# Fitting a minibinder to the exonuclease VII small subunit

Our target is the exodeoxyribonuclease 7 small subunit: MSQEPPARPDPATLSYEQARAELVDVVQRLEQGAATLEDSLALWERGEALAARCQEWLDGARDRLARVSPASGGATEAPAPAERDR

We start from this 91-residue minibinder: MKKKKSKGKLTKKERKIKKILIKMLKKKLKKAKKREAELKKKLEEYLEKLANSDDGGDVAEIIIDIEKVTIKLVKVKLNMSLYIKLIKFLQ

Here is the predicted structure of the unmutated complex.
Amino acid sequence: MSQEPPARPDPATLSYEQARAELVDVVQRLEQGAATLEDSLALWERGEALAARCQEWLDGARDRLARVSPASGGATEAPAPAERDR
Amino acid sequence: MKKKKSKGKLTKKERKIKKILIKMLKKKLKKAKKREAELKKKLEEYLEKLANSDDGGDVAEIIIDIEKVTIKLVKVKLNMSLYIKLIKFLQ
Repeated sequence: MSQEPPARPDPATLSYEQARAELVDVVQRLEQGAATLEDSLALWERGEALAARCQEWLDGARDRLARVSPASGGATEAPAPAERDR
Repeated sequence: MKKKKSKGKLTKKERKIKKILIKMLKKKLKKAKKREAELKKKLEEYLEKLANSDDGGDVAEIIIDIEKVTIKLVKVKLNMSLYIKLIKFLQ
């Protein structure tokens, strides 16, 4: 299984900024076309996971913004607490 | 078509399957290019919305939507790059 220290953390654990930055790098490497098929598949797989992480975060951010009042929203109530309800 | 010994050569059925796979990949590539164009157009629309918006909450939502479209564009580009590689490998 993982017999060596992983070179990179699992994309699902990355911050949005980290995932987005690495995604740009992966795309650039793929578009350069110099990678072997094996390396291109690995880059593609990583890129897909990074993009999924970014989309997940953005979907959550969009939902929060849709619920929170615009510039005056912070004056009335604090955002929902860490408690996640059904 | 008739050979005494086949050394890595594809049979007629195998060549047909390979052509079907390439055709499927080319169809996927064509759909991806069309999707890319659609997303670029959507990005332009959001950029216009951003330019016309003065409300901070609306601006924030538009920025998030622009980022979502940008990430979708990147996903399309990832797939297009892979499809091109796979087509080349099969040819």

The site is a largely helical stretch of the target. Its middle is mostly nonpolar, with Leu23, Val27, Leu30, Trp44 and Ala51, and around that lie charged residues such as Arg20, Glu31, Asp59 and Arg62. The binder lays its second helix along this surface.

Every structure and outcome we will see is a computer prediction, not a measurement. Each variant is built on and compared with the best design so far, which we call the template.

## 1. A60L/F89M

For A60L/F89M, the model expects binding to hold. These binder positions sit at opposite ends of the interface. Leu60 rests on target Leu65 as alanine did, and Met89 takes over phenylalanine's contact with target Leu37. Nonpolar replaces nonpolar against the same partners, and we keep the starting design.

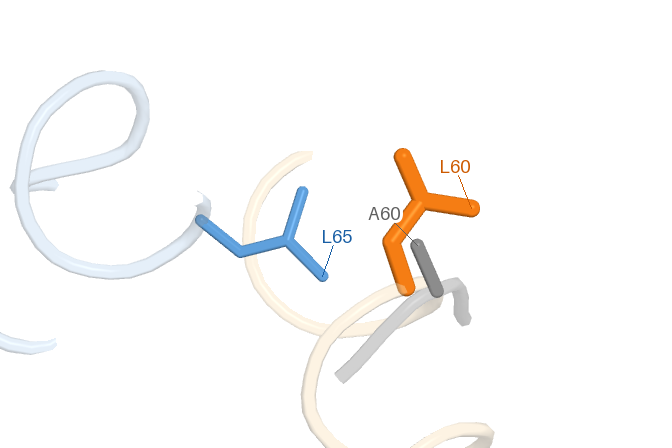
A60L beside target Leu65, with the old side chain gray, the new one orange and target residues blue. Each close-up shows one of several predicted models, with close polar atoms joined by dashes; only those that persist from model to model count as bonds in the text.

## 2. I64K/L78Q

On this prediction, I64K/L78Q would make binding much weaker. In the template, binder Ile64 lies against target Leu58 and Arg62, and binder Leu78 against target Val27 and Gly47. The variant has no reliable pose, so we can only infer the cause: lysine brings positive charge near an arginine, and glutamine brings a polar amide to a greasy patch. Either could be costly.

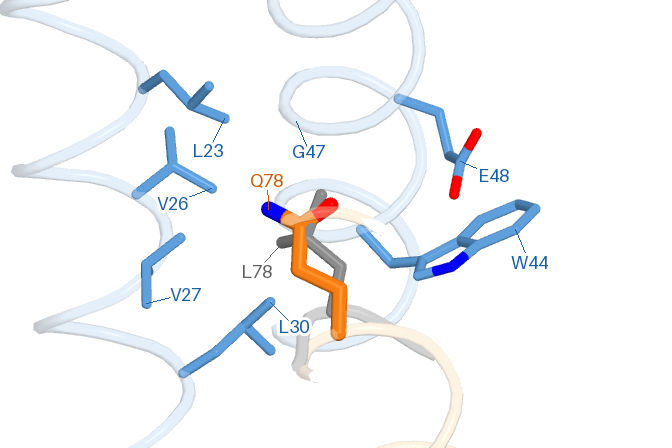
L78Q laid onto the earlier design's pose, near target Val27, Leu30, Trp44 and Gly47.

## 3. K68Y/N79F

The predicted affinity with K68Y/N79F roughly equals the template's. Binder Tyr68 trades lysine's salt bridge to target Asp59 for hydrogen bonds and leans on target Leu58 and Arg62, which binder Ile64 no longer touches. Binder Phe79 packs against target Trp44, where asparagine made a hydrogen bond. Gains and losses seem to cancel, and the template stays.

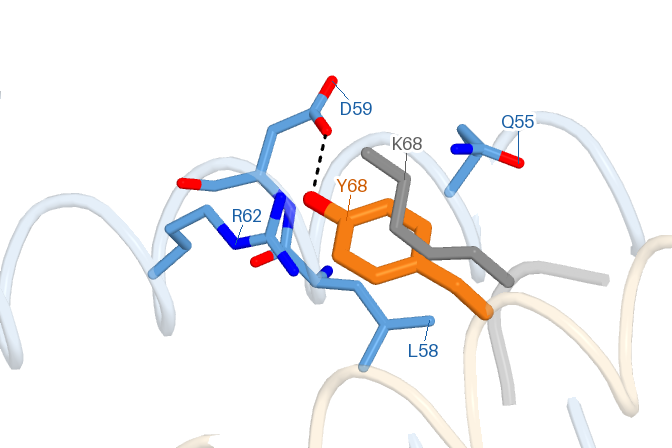
K68Y among target Gln55, Leu58, Asp59 and Arg62.

## 4. I64S/N79T

I64S/N79T is probably a far worse binder, the model says. Again it finds no convincing pose. Serine is too small and polar to cover target Leu58 as binder Ile64 does, and threonine may not reproduce binder Asn79's hydrogen bond to target Trp44. Both large losses so far involve position 64, which makes it a suspect, though it never changes alone.

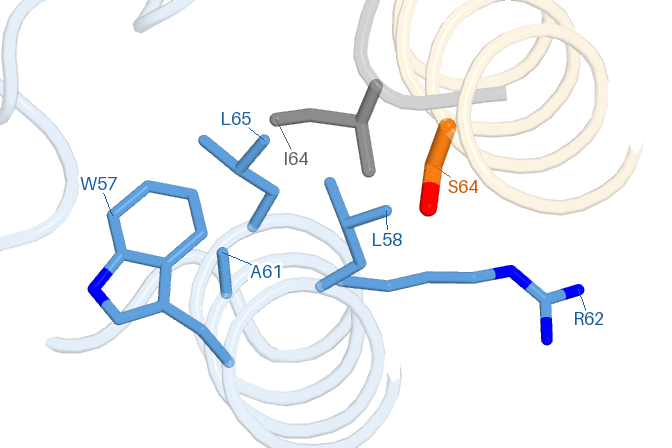
I64S near target Leu58, Ala61, Arg62 and Leu65.

## 5. G57Y/K85Q

For binding to the target, G57Y/K85Q is predicted to be beneficial. Binder Gly57 only grazed target Pro70, whereas tyrosine offers a broad ring that rests on target Val68. At the other end, binder Lys85 touched target Ser40 and hydrogen-bonded to the backbone of Gly33 and Ala35; glutamine bonds to the backbone of target Leu30 instead. Binder Leu78 also gains contact with target Leu30 and Trp44.

The added packing may explain the gain, but we cannot divide the credit. Both substitutions go into the new template.

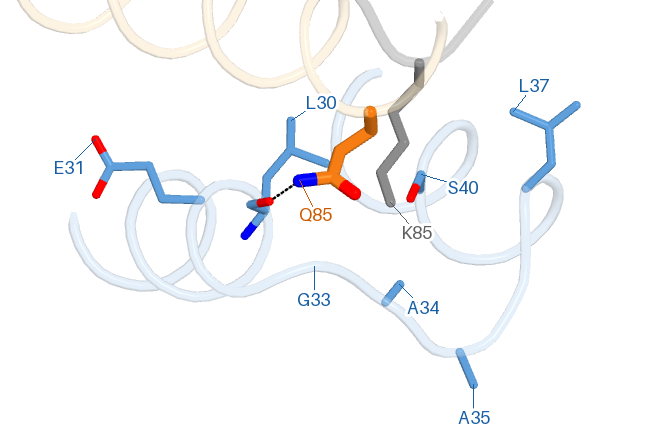
K85Q near target Leu30, Gly33, Ala35 and Ser40.

## 6. A60L/T70V

Introduced into the template, A60L/T70V produces no net change in predicted binding. Binder Leu60 again meets only target Leu65, and binder Val70, like threonine, just brushes target Arg20. Neither finds a new partner, so we leave both behind.

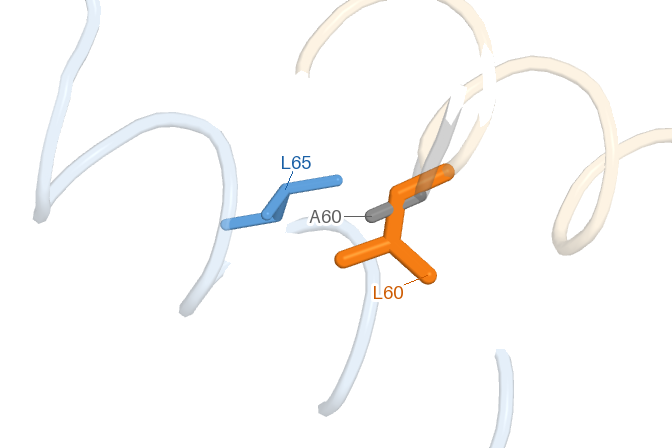
A60L against target Leu65.

## 7. A60F/L78S

With A60F/L78S, the model expects binding to fall. Binder Phe60 keeps the usual contact with target Leu65. Binder Leu78, however, was nestled among target Val27, Leu30, Trp44, Gly47 and Glu48, and serine reaches only Val27. Leaving that hollow underfilled is the likelier cause, although the bulky phenylalanine could contribute.

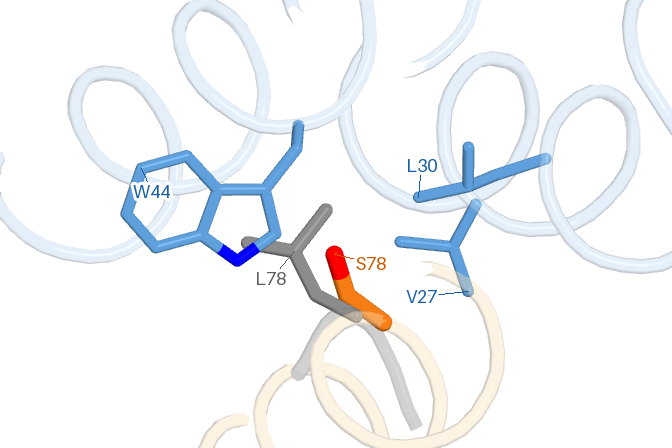
L78S with the old binder laid onto the new pose, beside target Val27, Leu30 and Trp44.

## 8. E61L/L78V

By this prediction, E61L/L78V would weaken binding. Binder Leu61 still touches target Arg62 and Leu65 but cannot form glutamate's salt bridge to the arginine. Binder Val78 is nonpolar yet shorter than leucine, and it loses target Gly47 and Glu48. The cost could come from charge, from reach or from both.

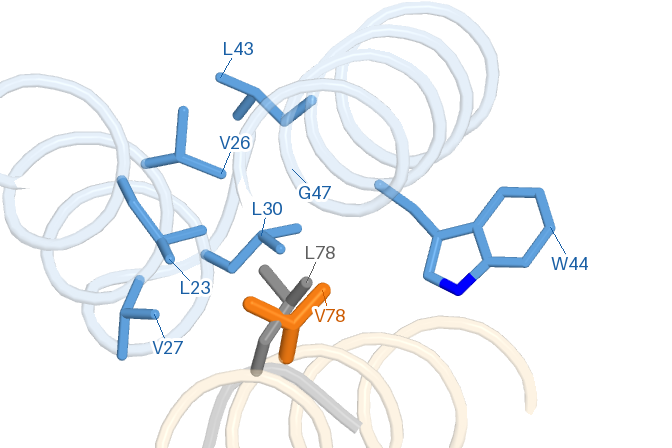
L78V among target Val27, Leu30, Trp44 and Gly47.

## 9. A60M/E61D

The computed affinity with A60M/E61D about matches the template's. Binder Met60 sits on target Leu65, and binder Asp61 preserves the salt bridge to target Arg62 while adding a backbone hydrogen bond to it. A shorter acid appears to serve just as well, and the template stands.

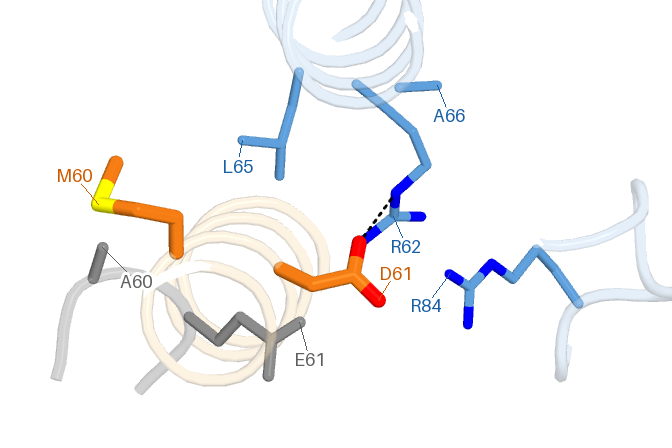
E61D and A60M near target Arg62, Leu65 and Ala66.

## 10. E67Q/K72F

E67Q/K72F comes out of the model as a probably neutral change. Binder Gln67 keeps the hydrogen bond to target Tyr16 and replaces the salt bridge to target Arg20 with a hydrogen bond, so the charge may be dispensable. Binder Phe72 settles on target Gln55, which lysine hardly reached, but binder Ile64 loses target Leu65. We adopt neither substitution.

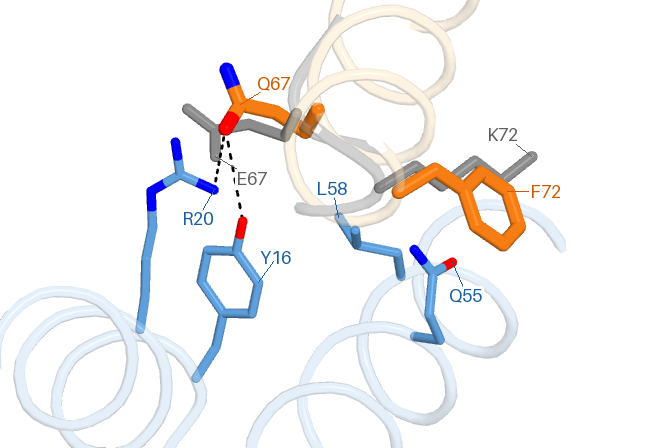
E67Q and K72F with target Tyr16, Arg20, Gln55 and Leu58.

## 11. I71T/L78F

For predicted binding, I71T/L78F is very harmful. No trustworthy pose emerges, so we reason from the template, where binder Ile71 fits among target Leu23, Ala51, Cys54 and Gln55. Threonine would put a hydroxyl into that largely nonpolar space, while phenylalanine may be too bulky for the hollow that binder Leu78 fills. We cannot separate the two effects.

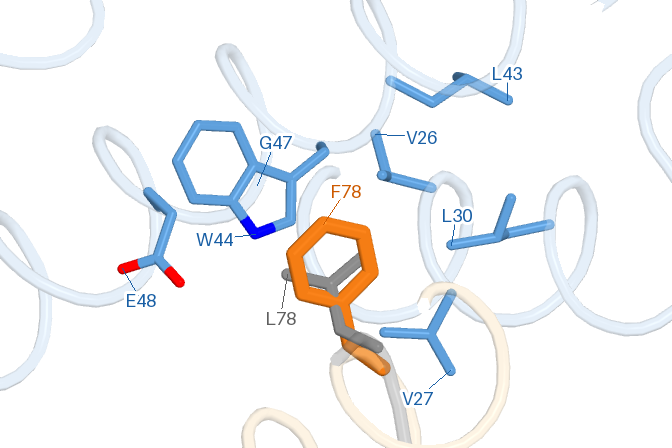
L78F near target Val27, Leu30, Trp44 and Gly47.

## 12. L78V/Q85L

Placed in the template, L78V/Q85L produces a loss in modelled binding. Binder Val78 now touches only target Leu30 and Trp44. Binder Leu85 lies on target Leu37 and Ser40 but gives up the hydrogen bond to Leu30's backbone. Valine at 78 has now fared worse with two different companions, which suggests that leucine's reach matters.

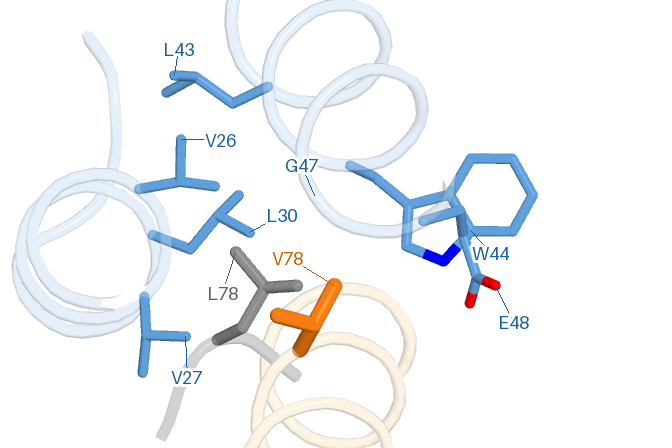
L78V beside target Val27, Leu30, Trp44 and Gly47.

## 13. E61S/V74L

For E61S/V74L, the model expects binding to rise. Binder Val74 touched only target Leu23, while the longer leucine spans Leu23, Val24 and Val27. Binder Ser61 exchanges the salt bridge to target Arg62 for hydrogen bonds with it. Fuller coverage of the nonpolar middle is a plausible explanation, though the substitutions arrive together. We carry both forward as the template.

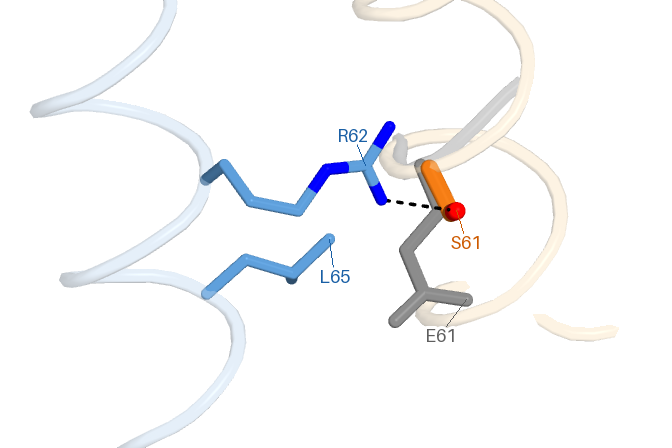
E61S with the old binder laid onto the new pose, near target Arg62 and Leu65.

## 14. T70G/S81G

On this prediction, T70G/S81G would leave binding about the same. Binder Gly70 makes no lasting contact, though threonine only skimmed target Arg20. Binder Gly81 loses most of serine's contact with target Leu30 and Glu31, while binder Gln85 regains the bond to Leu30's backbone that it lacks in the current template. These side chains seem to contribute little, but glycine tends to destabilize helices. The template is unchanged.

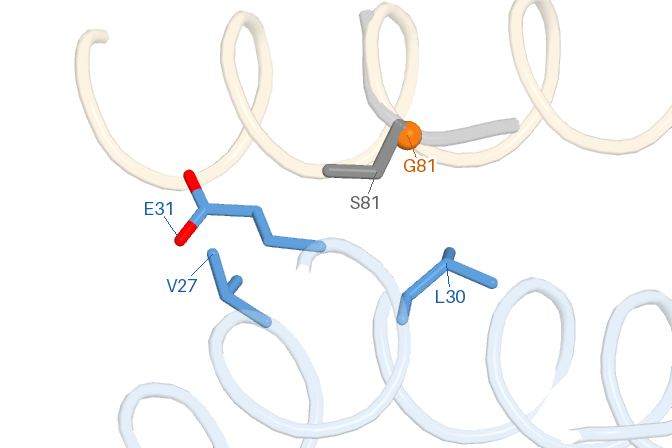
S81G near target Val27, Leu30 and Glu31.

## 15. R35Y/K42I

The affinity predicted with R35Y/K42I is level with the template's. Both positions lie on the binder's first helix, and neither holds a stable contact with the target before or after, which probably explains the result. We keep the template.

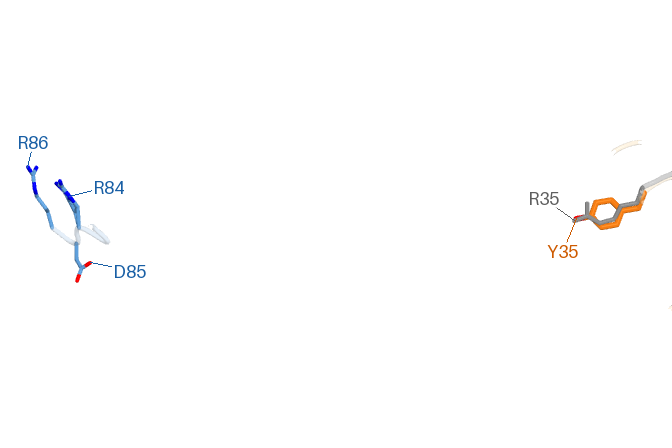
R35Y shown with target Arg84, Asp85 and Arg86.

## 16. S61E/S81A

S61E/S81A is, by the model's reckoning, probably neutral. Binder Ala81 touches target Leu30 and Glu31 as serine did. The restored binder Glu61 rests on target Leu65, without serine's hydrogen bonds to Arg62. Since undoing E61S has no apparent cost here, V74L likely drove the earlier gain, although S81A keeps this from being a clean test. The template stays.

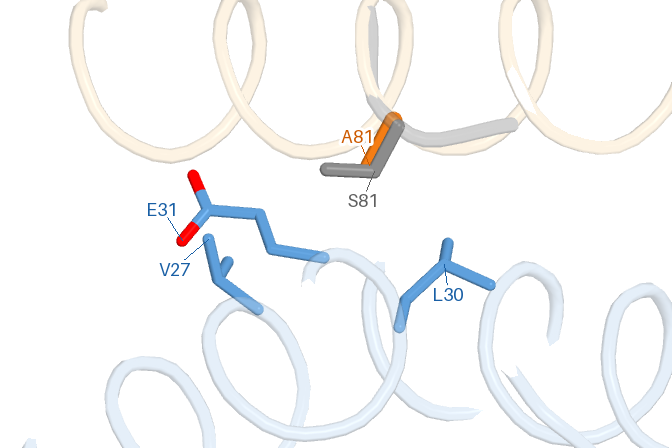
S81A beside target Val27, Leu30 and Glu31.

## What the predictions favor

The best design overall comes from variant 13 and carries G57Y/E61S/V74L/K85Q: MKKKKSKGKLTKKERKIKKILIKMLKKKLKKAKKREAELKKKLEEYLEKLANSDDGYDVASIIIDIEKVTIKLLKVKLNMSLYIQLIKFLQ

It is predicted to bind better than the starting design, with a confidently modelled interface in which binder Tyr57 now rests on target Leu65 and Ser69.

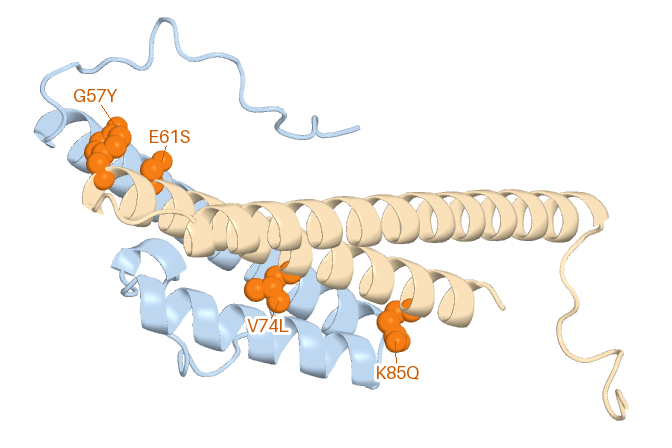
The final complex, with the target pale blue, the binder pale orange and side chains that differ from the start as orange spheres.

So what does this target want? Our substitutions come in pairs, so the lessons are inferences, but the predictions favor a helix with a well-fitted aliphatic stripe. On the binder, that means Ile64 against target Ala61, Arg62 and Leu65, Ile71 between target Leu23 and Ala51, Leu74 across target Leu23, Val24 and Val27, and Leu78 in the hollow by target Leu30 and Trp44. Tyr57 and Gln85, favored as a pair, flank this stripe.

Around it, the predictions accept acidic or neutral hydrogen-bonding side chains at binder positions 61 and 67, facing target Arg62 and Arg20. Small residues suffice at 81, and extra bulk at 60 brings no evident benefit. Above all, they argue against polar or charged residues at 64, 71 and 78, and against making Leu78 either smaller or bulkier: every variant that changes one of those positions is predicted to bind worse.